Side-chain swaps in a minibinder against ribosomal protein uL22c

The target is large ribosomal subunit protein uL22c from Chlorokybus atmophyticus.

Target sequence: MTQTGKSNIEAKAFARYITMSPYKVRRIVDQIRGRSYEEALMILQFMPYRACNPVLKVLYSAAANAKHNLGLNKSELSISEVKVDQGPVMKRFQPRAQGRGYPIRKPTCHISLTVKGLK

Starting binder sequence: PPEPTPAEKDAILWRLIYLIGRENGIEIPDSATLDENLQLLIRGASPKDRSLAEFLLEDYRAMKAQ

Structure prediction before any mutation:
């Protein structure tokens, strides 16, 4: 086996350039770190935040990778690591009354999520 | 997947409260409200689960204010 003793039962997924504040996303992922897949899903489904959507997608992708690569079912998974890195700030123009626009800043972040199995 | 209805969100929150209570050895009375039971967890659960309970209570109260 390639990883001796610790990551044979892990799968990862990533999302890059998410147009949301890393601060807001970190608040959400802090609540799911270390919890079972099923518990994390319930937490994310309850929370009313836009930022839950990309976290849900990454969680789904990590579970799919675990099933495909390791043969692990959702009931066997827990979330071992979640990282949220700051991405570039995107600059957009927002039109205003009187015909003048001004720049607005759109923060971005990158999400990395690792799930592990119990065996 | 579609967003949960308000009734489904209440059911999700009850499931979470029961799970957290059981993991922390805290009794969750059926006669208490969701608000009351979240406050109970905030007072008695482990630091991690207390943080979650605080987060959930804030969201629950915001949902009810609408």
């Amino acid at each position: 086996m390639t990883q001796t003793g610790k990551s044979n039962i892990e799968a990862k997924a990533f999302a890059r350039y998410i147009t949301m504040s890393p601060y807001k996303v970190r608040r959400i992922v802090d609540q799911i770190r270390g919890r079972s897949y099923e518990e994390a899903l319930m937490i994310l489904q309850f929370m009313p935040y836009r930022a839950c959507n990309p976290v849900l997608k990454v969680l789904y992708s990590a579970a799919a990778n675990a099933k495909h690569n390791l043969g692990l079912n959702k009931s066997e998974l827990s979330i071992s690591e979640v990282k949220v890195d700051q991405g570039p700030v995107m600059k957009r123009f927002q039109p205003r009354a009187q015909g003048r626009g001004y720049p607005i800043r759109k923060p971005t972040c990158h999400i990395s999520l690792t799930v592990k199995g119990l065996k | 997947p579609p967003e949960p209805t308000p009734a489904e969100k209440d059911a999700i929150l009850w499931r979470l409260i029961y799970l957290i209570g059981r993991e922390n050895g805290i009794e969750i009375p059926d006669s208490a409200t969701l608000d009351e039971n979240l406050q109970l967890l905030i007072r008695g659960a482990s630091p991690k689960d207390r943080s979650l309970a605080e987060f959930l209570l804030e969201d629950y109260r915001a949902m009810k204010a609408q």

All structures and binding effects here are model predictions, and experiments might show otherwise.

1. The first candidate makes the swaps L16I/L52R/F55E in the starting binder, which serves as the template. L16, in binder helix 1, packs against target M42 and I43. In helix 3, L52 meets target Q31, R35 and I43, and F55 meets target Q31, M47 and Y49. Computed binding goes down sharply, and no reliable pose emerges. Placing charges at two hydrophobic packing sites is a plausible cause, though the swaps are not tested separately.

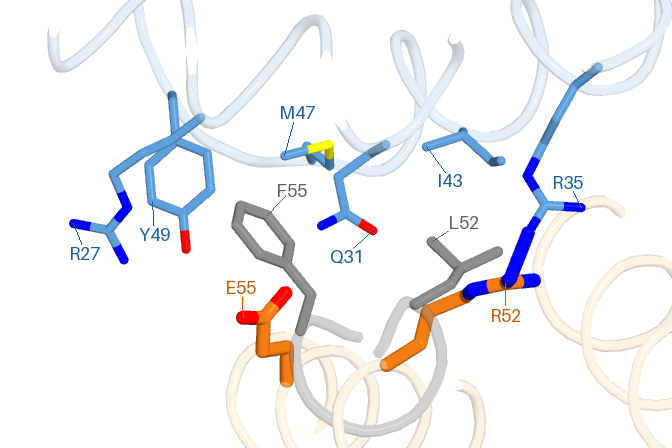
L52R/F55E near target Q31, R35, I43, M47 and Y49, with old side chains gray, new ones orange and target residues blue. Throughout, dashed lines are the polar contacts of just the one model drawn; the text goes by what most predictions agree on, which may be fewer bonds.

2. In I20L/E23R/L56Y, the original I20 has no stable target contact, E23 lies near the like-charged target E39, and L56 rests on target F46. The result is a large drop in computed binding, with the binder's placement uncertain. Arginine should complement E39, so suspicion falls more on a bulky tyrosine crowding F46 or on altered packing within the binder.

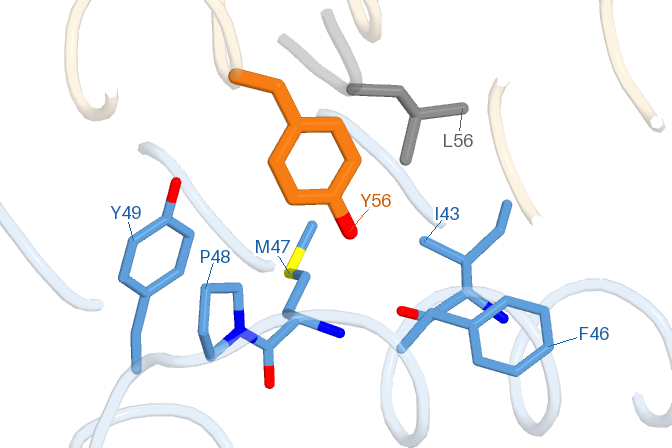
L56Y beside target F46, M47 and P48.

3. I12H replaces a helix 1 isoleucine that lies against target M42. Computed binding goes down. The pose shifts, and H12, R15 and L16 now touch target F46. Binder L13 and K9 lose their hold on that residue, including K9's backbone hydrogen bond, and K9 moves to target P48. The polar histidine ring seems a poorer partner for methionine than isoleucine is.

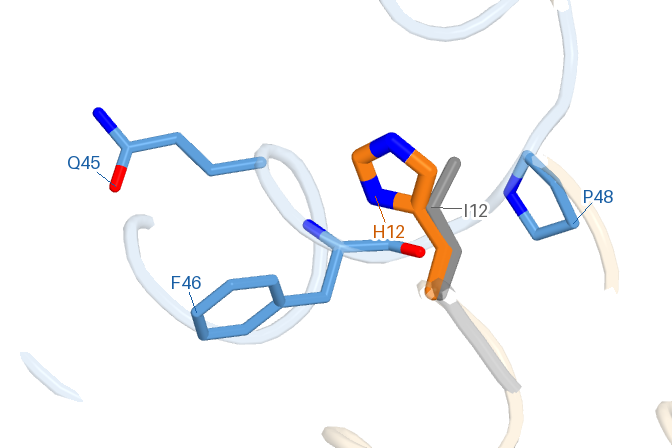
I12H with target Q45, F46 and P48, the old binder laid onto the new pose.

4. L13M alters a helix 1 leucine that packs against target F46. Computed binding falls steeply, leaving no dependable pose. Since methionine is also hydrophobic, shape probably matters here, with a branched side chain fitting the aromatic ring better than a long, flexible one.

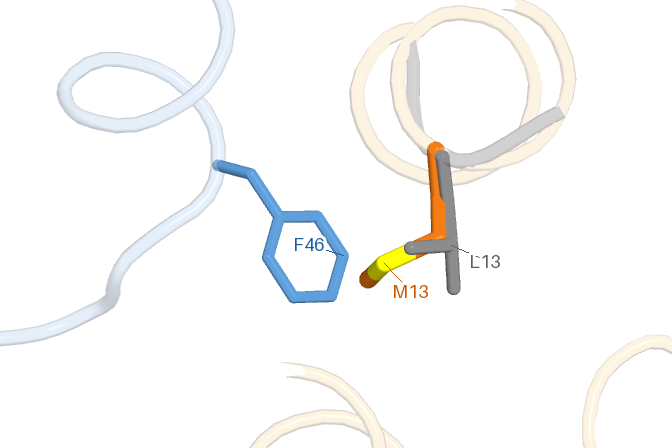
L13M and target F46, with the variant laid onto the template's pose.

5. The next candidate is L13Q/F55N/L56M. Both leucines contact target F46, while F55 covers target Q31, M47 and Y49. Computed binding goes far down, and the complex cannot be placed with confidence. Polar amides at 13 and 55 likely strip away much of the hydrophobic surface that meets the target.

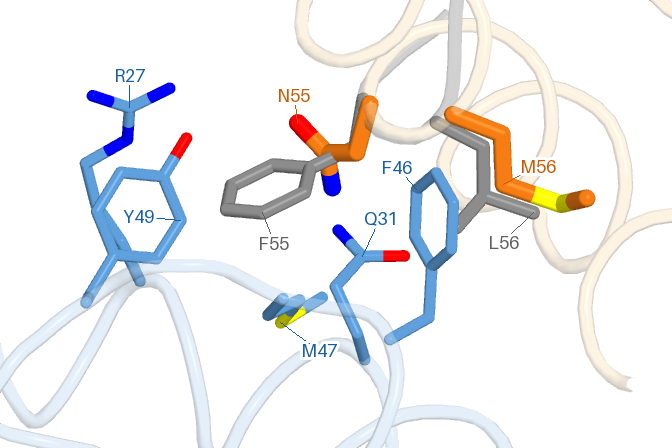
F55N/L56M near target Q31, F46, M47 and Y49, with the variant laid onto the template's pose.

6. L16Y/D49F/D59E changes the leucine on target M42 and I43, along with two helix 3 aspartates. D49 forms a salt bridge with target R35, and D59 packs on target P48 and Y49 and hydrogen-bonds to the latter. A large loss of computed binding follows, without a trustworthy pose. Phenylalanine cannot keep the salt bridge, and tyrosine may be too big for position 16.

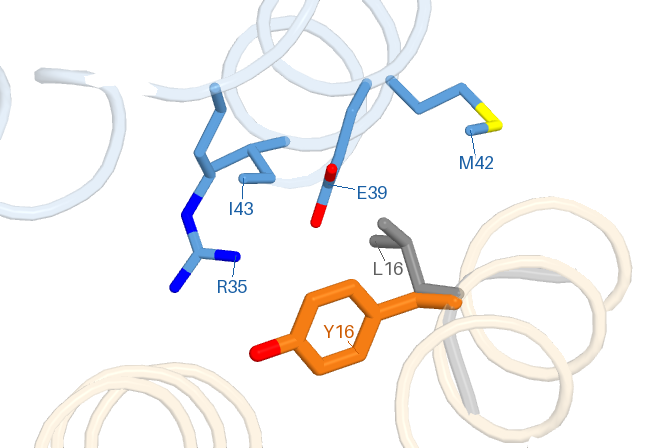
L16Y near target E39, M42 and I43, with the variant laid onto the template's pose.

7. L13M/K48E/L52M involves the leucine on target F46 and the one on target Q31, R35 and I43. K48, in helix 3, hydrogen-bonds to the backbone of target R33 and lies along R35 despite their shared charge. Computed binding goes down heavily, and the pose is unresolved. L13M does this by itself, so little can be learned about the other swaps.

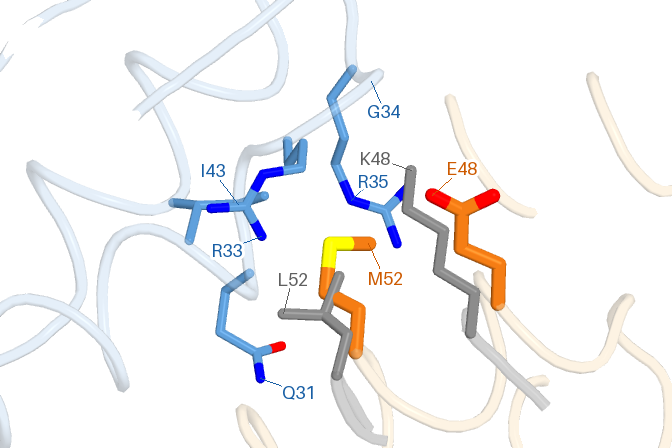
L52M/K48E among target Q31, R33, R35 and I43.

8. With E23R/S51P/L56M, the residues replaced are the glutamate near target E39, a serine that grazes target Q31, and a leucine on target F46. Computed binding drops far below the template's, with no settled pose. Proline lacks a backbone amide hydrogen and may distort helix 3, which could mask any benefit of reversing the charge at 23.

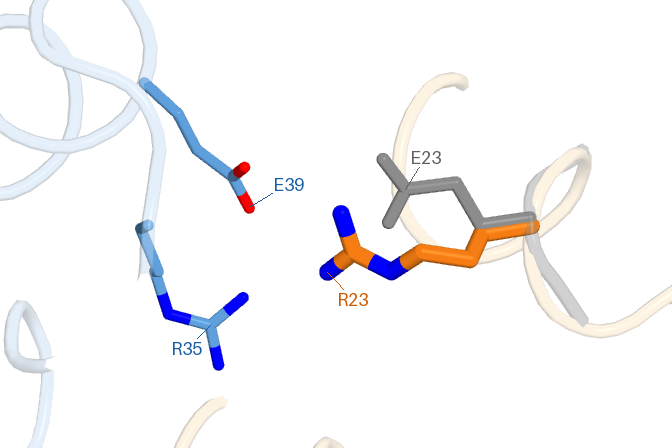
E23R near target R35 and E39, with the variant laid onto the template's pose.

9. I12V/S51N/F55A alters the contact with target M42, the faint one with target Q31, and the aromatic packing on target Q31, M47 and Y49. Computed binding goes down by a wide margin, and no convincing complex forms. Valine and alanine are smaller than the residues they replace and probably leave gaps in the interface.

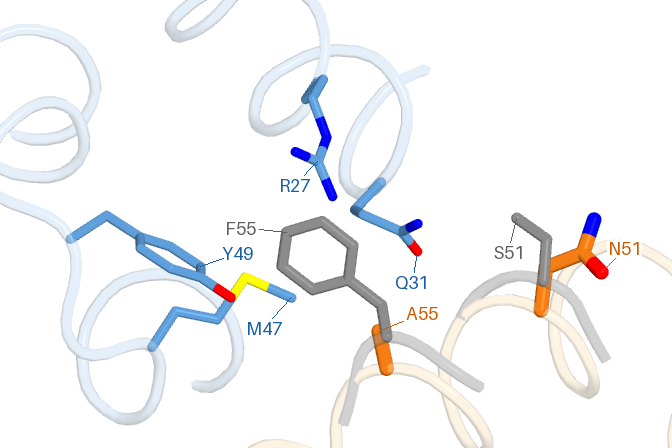
F55A/S51N facing target Q31, M47 and Y49.

10. L16R is a single swap at the leucine packed on target M42 and I43. The fall in computed binding is large, and the pose becomes unreliable. A charged side chain is likely costly to bury against these nonpolar residues, even with target E39 nearby.

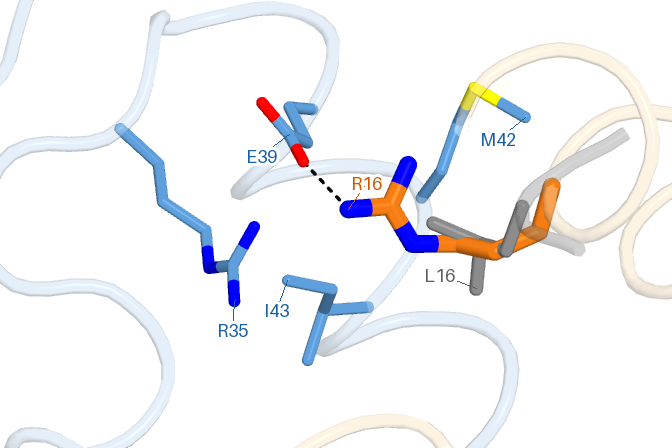
L16R with target R35, E39, M42 and I43.

11. I12M/L16R/S51L replaces two helix 1 residues that touch target M42, plus the serine at the edge of target Q31. Computed binding again goes down sharply, with no credible pose. L16R is enough to account for this, and the added hydrophobic swaps do not rescue it.

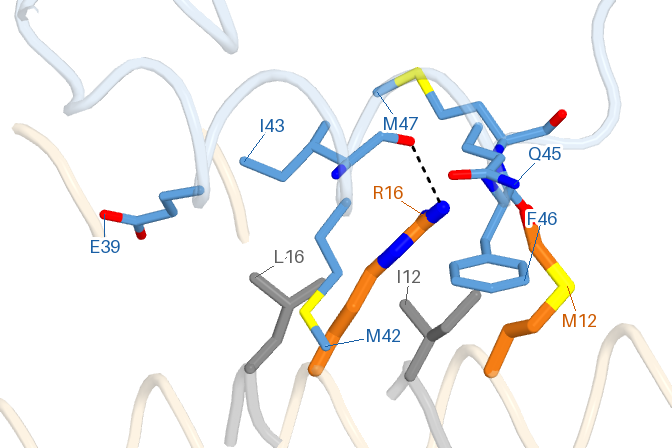
L16R/I12M near target E39, M42, I43 and F46.

12. L19R changes a helix 1 leucine that lies against target E39. Computed binding goes up, and this candidate becomes the template. R19 hydrogen-bonds to target S36 and packs on target M42. Only one helical turn beyond position 16, the surroundings are polar and acidic, which likely suits arginine's charged tip while its aliphatic stem retains some packing.

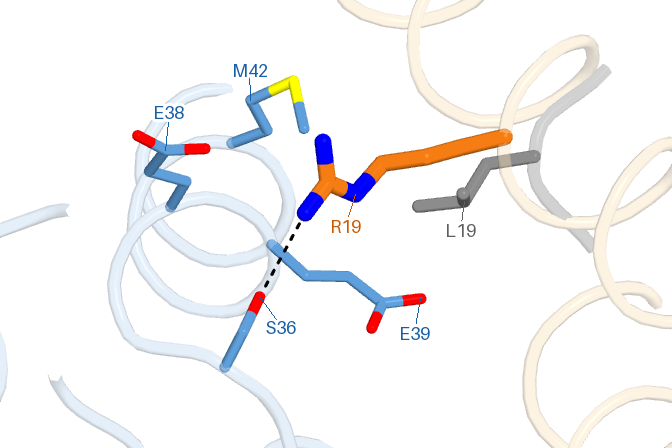
L19R with target S36, E38, E39 and M42.

13. In P4K/E23R/L40E, the loop residue P4 only brushes target Q45, E23 is still near target E39, and L40 in helix 2 has no lasting target contact. Computed binding rises, and all three swaps are carried forward. K4 packs on Q45, E40 stays clear of the target, and R23 forms a salt bridge with E39, although it also nears the positive target R35. Turning repulsion into attraction is a likely contributor, but it is not isolated. The earlier losses with E23R may therefore reflect the accompanying swaps or the different template.

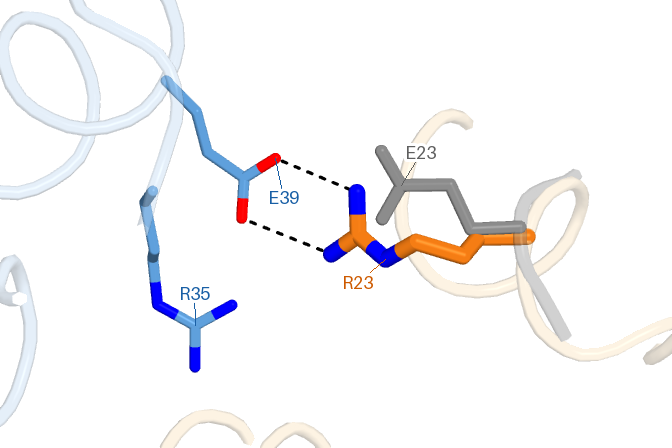
E23R with target R35 and E39.

14. T5S changes a loop threonine that makes no consistent contact with the target. Computed binding holds about level, and the template keeps T5. Serine makes no steady contact either, which probably explains the indifference. Elsewhere, R19 gains a salt bridge with target E38, and L52 loses a backbone hydrogen bond to target Q31.

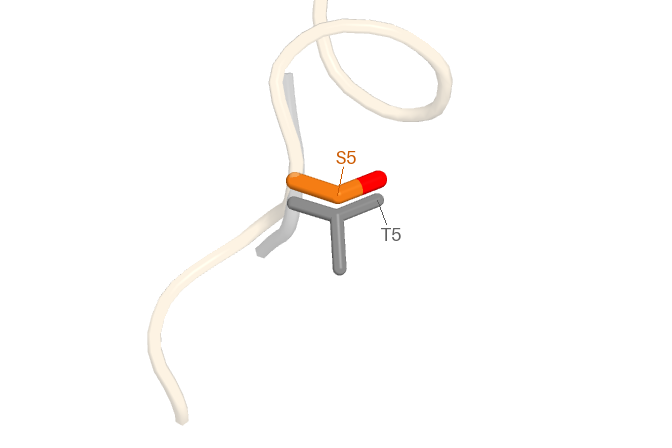
T5S, with no target residue close enough to be drawn.

15. K48F/D59V/A62E lies entirely in helix 3. K48 has backbone hydrogen bonds with target R33 and R35 and sits against R35's like charge. D59 touches target P48 and hydrogen-bonds to Y49, while A62 has no regular partner. Computed binding goes up, making this the new template. F48 packs on target G34 and R35 and keeps the backbone bond to R35. V59 packs on target F46, P48 and Y49, E62 takes over hydrogen bonding to Y49, and binder M63 now reaches F46 and P48. Relief of repulsion and broader hydrophobic packing may together outweigh the lost hydrogen bonds to target R33 and Q31, though no single swap can be credited.

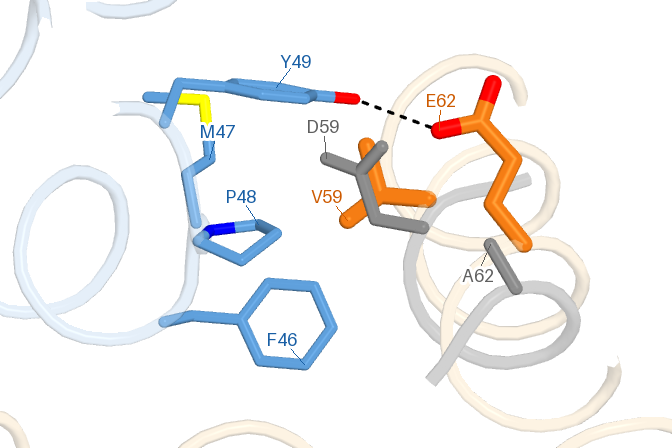
D59V/A62E with target F46, P48 and Y49.

16. K4S/L13I/R23L replaces the lysine on target Q45, the leucine on target F46 and the arginine paired with target E39. This time computed binding goes down. I13 still packs on F46, but S4 and L23 scarcely reach their partners, and R19 loses its contacts with target S36 and M42. The missing salt bridge and weaker neighboring contacts are likely reasons.

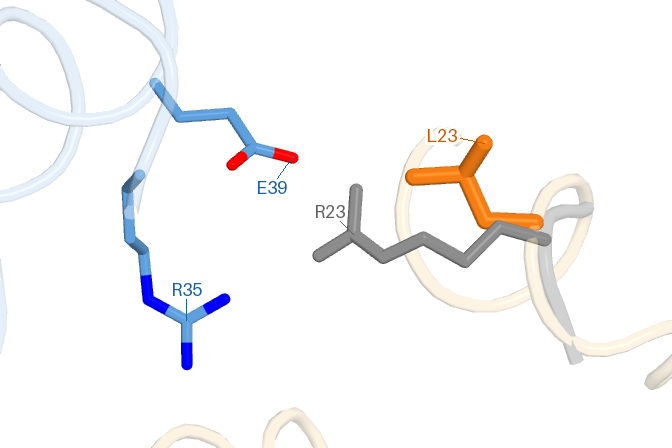
R23L near target R35 and E39.

17. In E3A/F48I/D49P, the loop residue E3 just skims target P48, F48 lies on target G34 and R35, and D49 pairs with R35. Computed binding falls a long way, and the pose is no longer well defined. The swaps remove both the ring and the negative charge that meet R35, and proline may also disturb the local backbone.

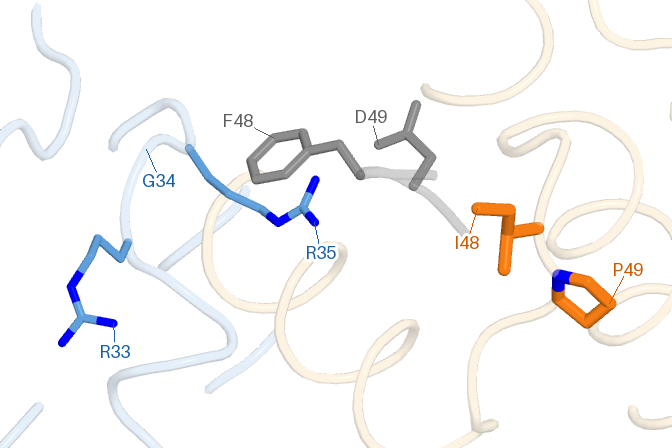
F48I/D49P near target R33, G34 and R35, with the variant laid onto the template's pose.

18. R23Q/F48Q/E62D alters the salt bridge to target E39, the packing on target G34 and R35, and the hydrogen bond to target Y49. The effect on computed binding is a clear decrease. Q23 hardly touches E39, Q48 retains only the backbone bond to R35, and D62 has no steady contact, probably because it is too short. Any of these losses could contribute.

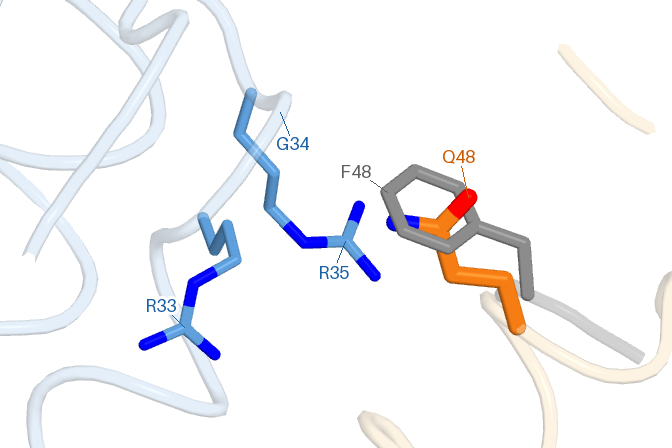
F48Q with target R33, G34 and R35.

19. F48Y adds a hydroxyl to the ring lying on target G34 and R35. Computed binding is essentially unchanged, and the template keeps F48. Y48 preserves the packing and backbone bond with R35 and adds a hydrogen bond to the backbone of target R33, but no longer packs on G34. Either aromatic ring appears to serve.

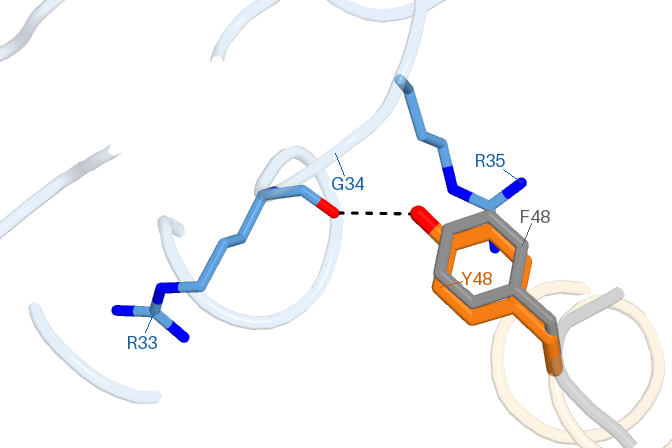
F48Y with target R33, G34 and R35.

The best design is candidate 15, which carries P4K/L19R/E23R/L40E/K48F/D59V/A62E. Its computed binding is far above that of the starting binder, and its interface is predicted with confidence.

Final binder sequence: PPEKTPAEKDAILWRLIYRIGRRNGIEIPDSATLDENLQELIRGASPFDRSLAEFLLEVYREMKAQ

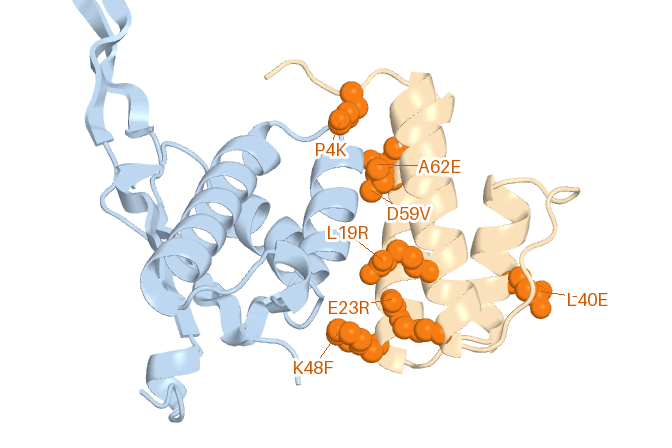
The final complex, with the target pale blue, the binder pale orange and side chains that differ from the start shown as orange spheres.

The predictions favor a hydrophobic center, built from binder helices 1 and 3, over target M42, I43, F46 and M47. Binder I12, L13 and L16 have the most direct support, since a single swap at each lowers computed binding. L52, F55 and L56 complete this surface, although they are changed only in combinations. V59 and M63 extend it toward target P48, and K9 hydrogen-bonds to the backbone of target F46.

Around that center, the predictions favor side chains matched to the target's charges and polar groups. Arginines at binder positions 19 and 23 face the acidic patch of target E38 and E39, with R19 also bonding to target S36. Target R35 is met by an aspartate at 49 and by phenylalanine or tyrosine at 48, and a glutamate at 62 reaches target Y49. Of these gains, only R19 is shown by a single swap. The changes to avoid are histidine at 12, methionine at 13 and a buried charge at 16. Less certainly, the predictions also disfavor small or polar residues at 55, proline at 49 or 51, and giving up the charges that pair with target E39 and R35.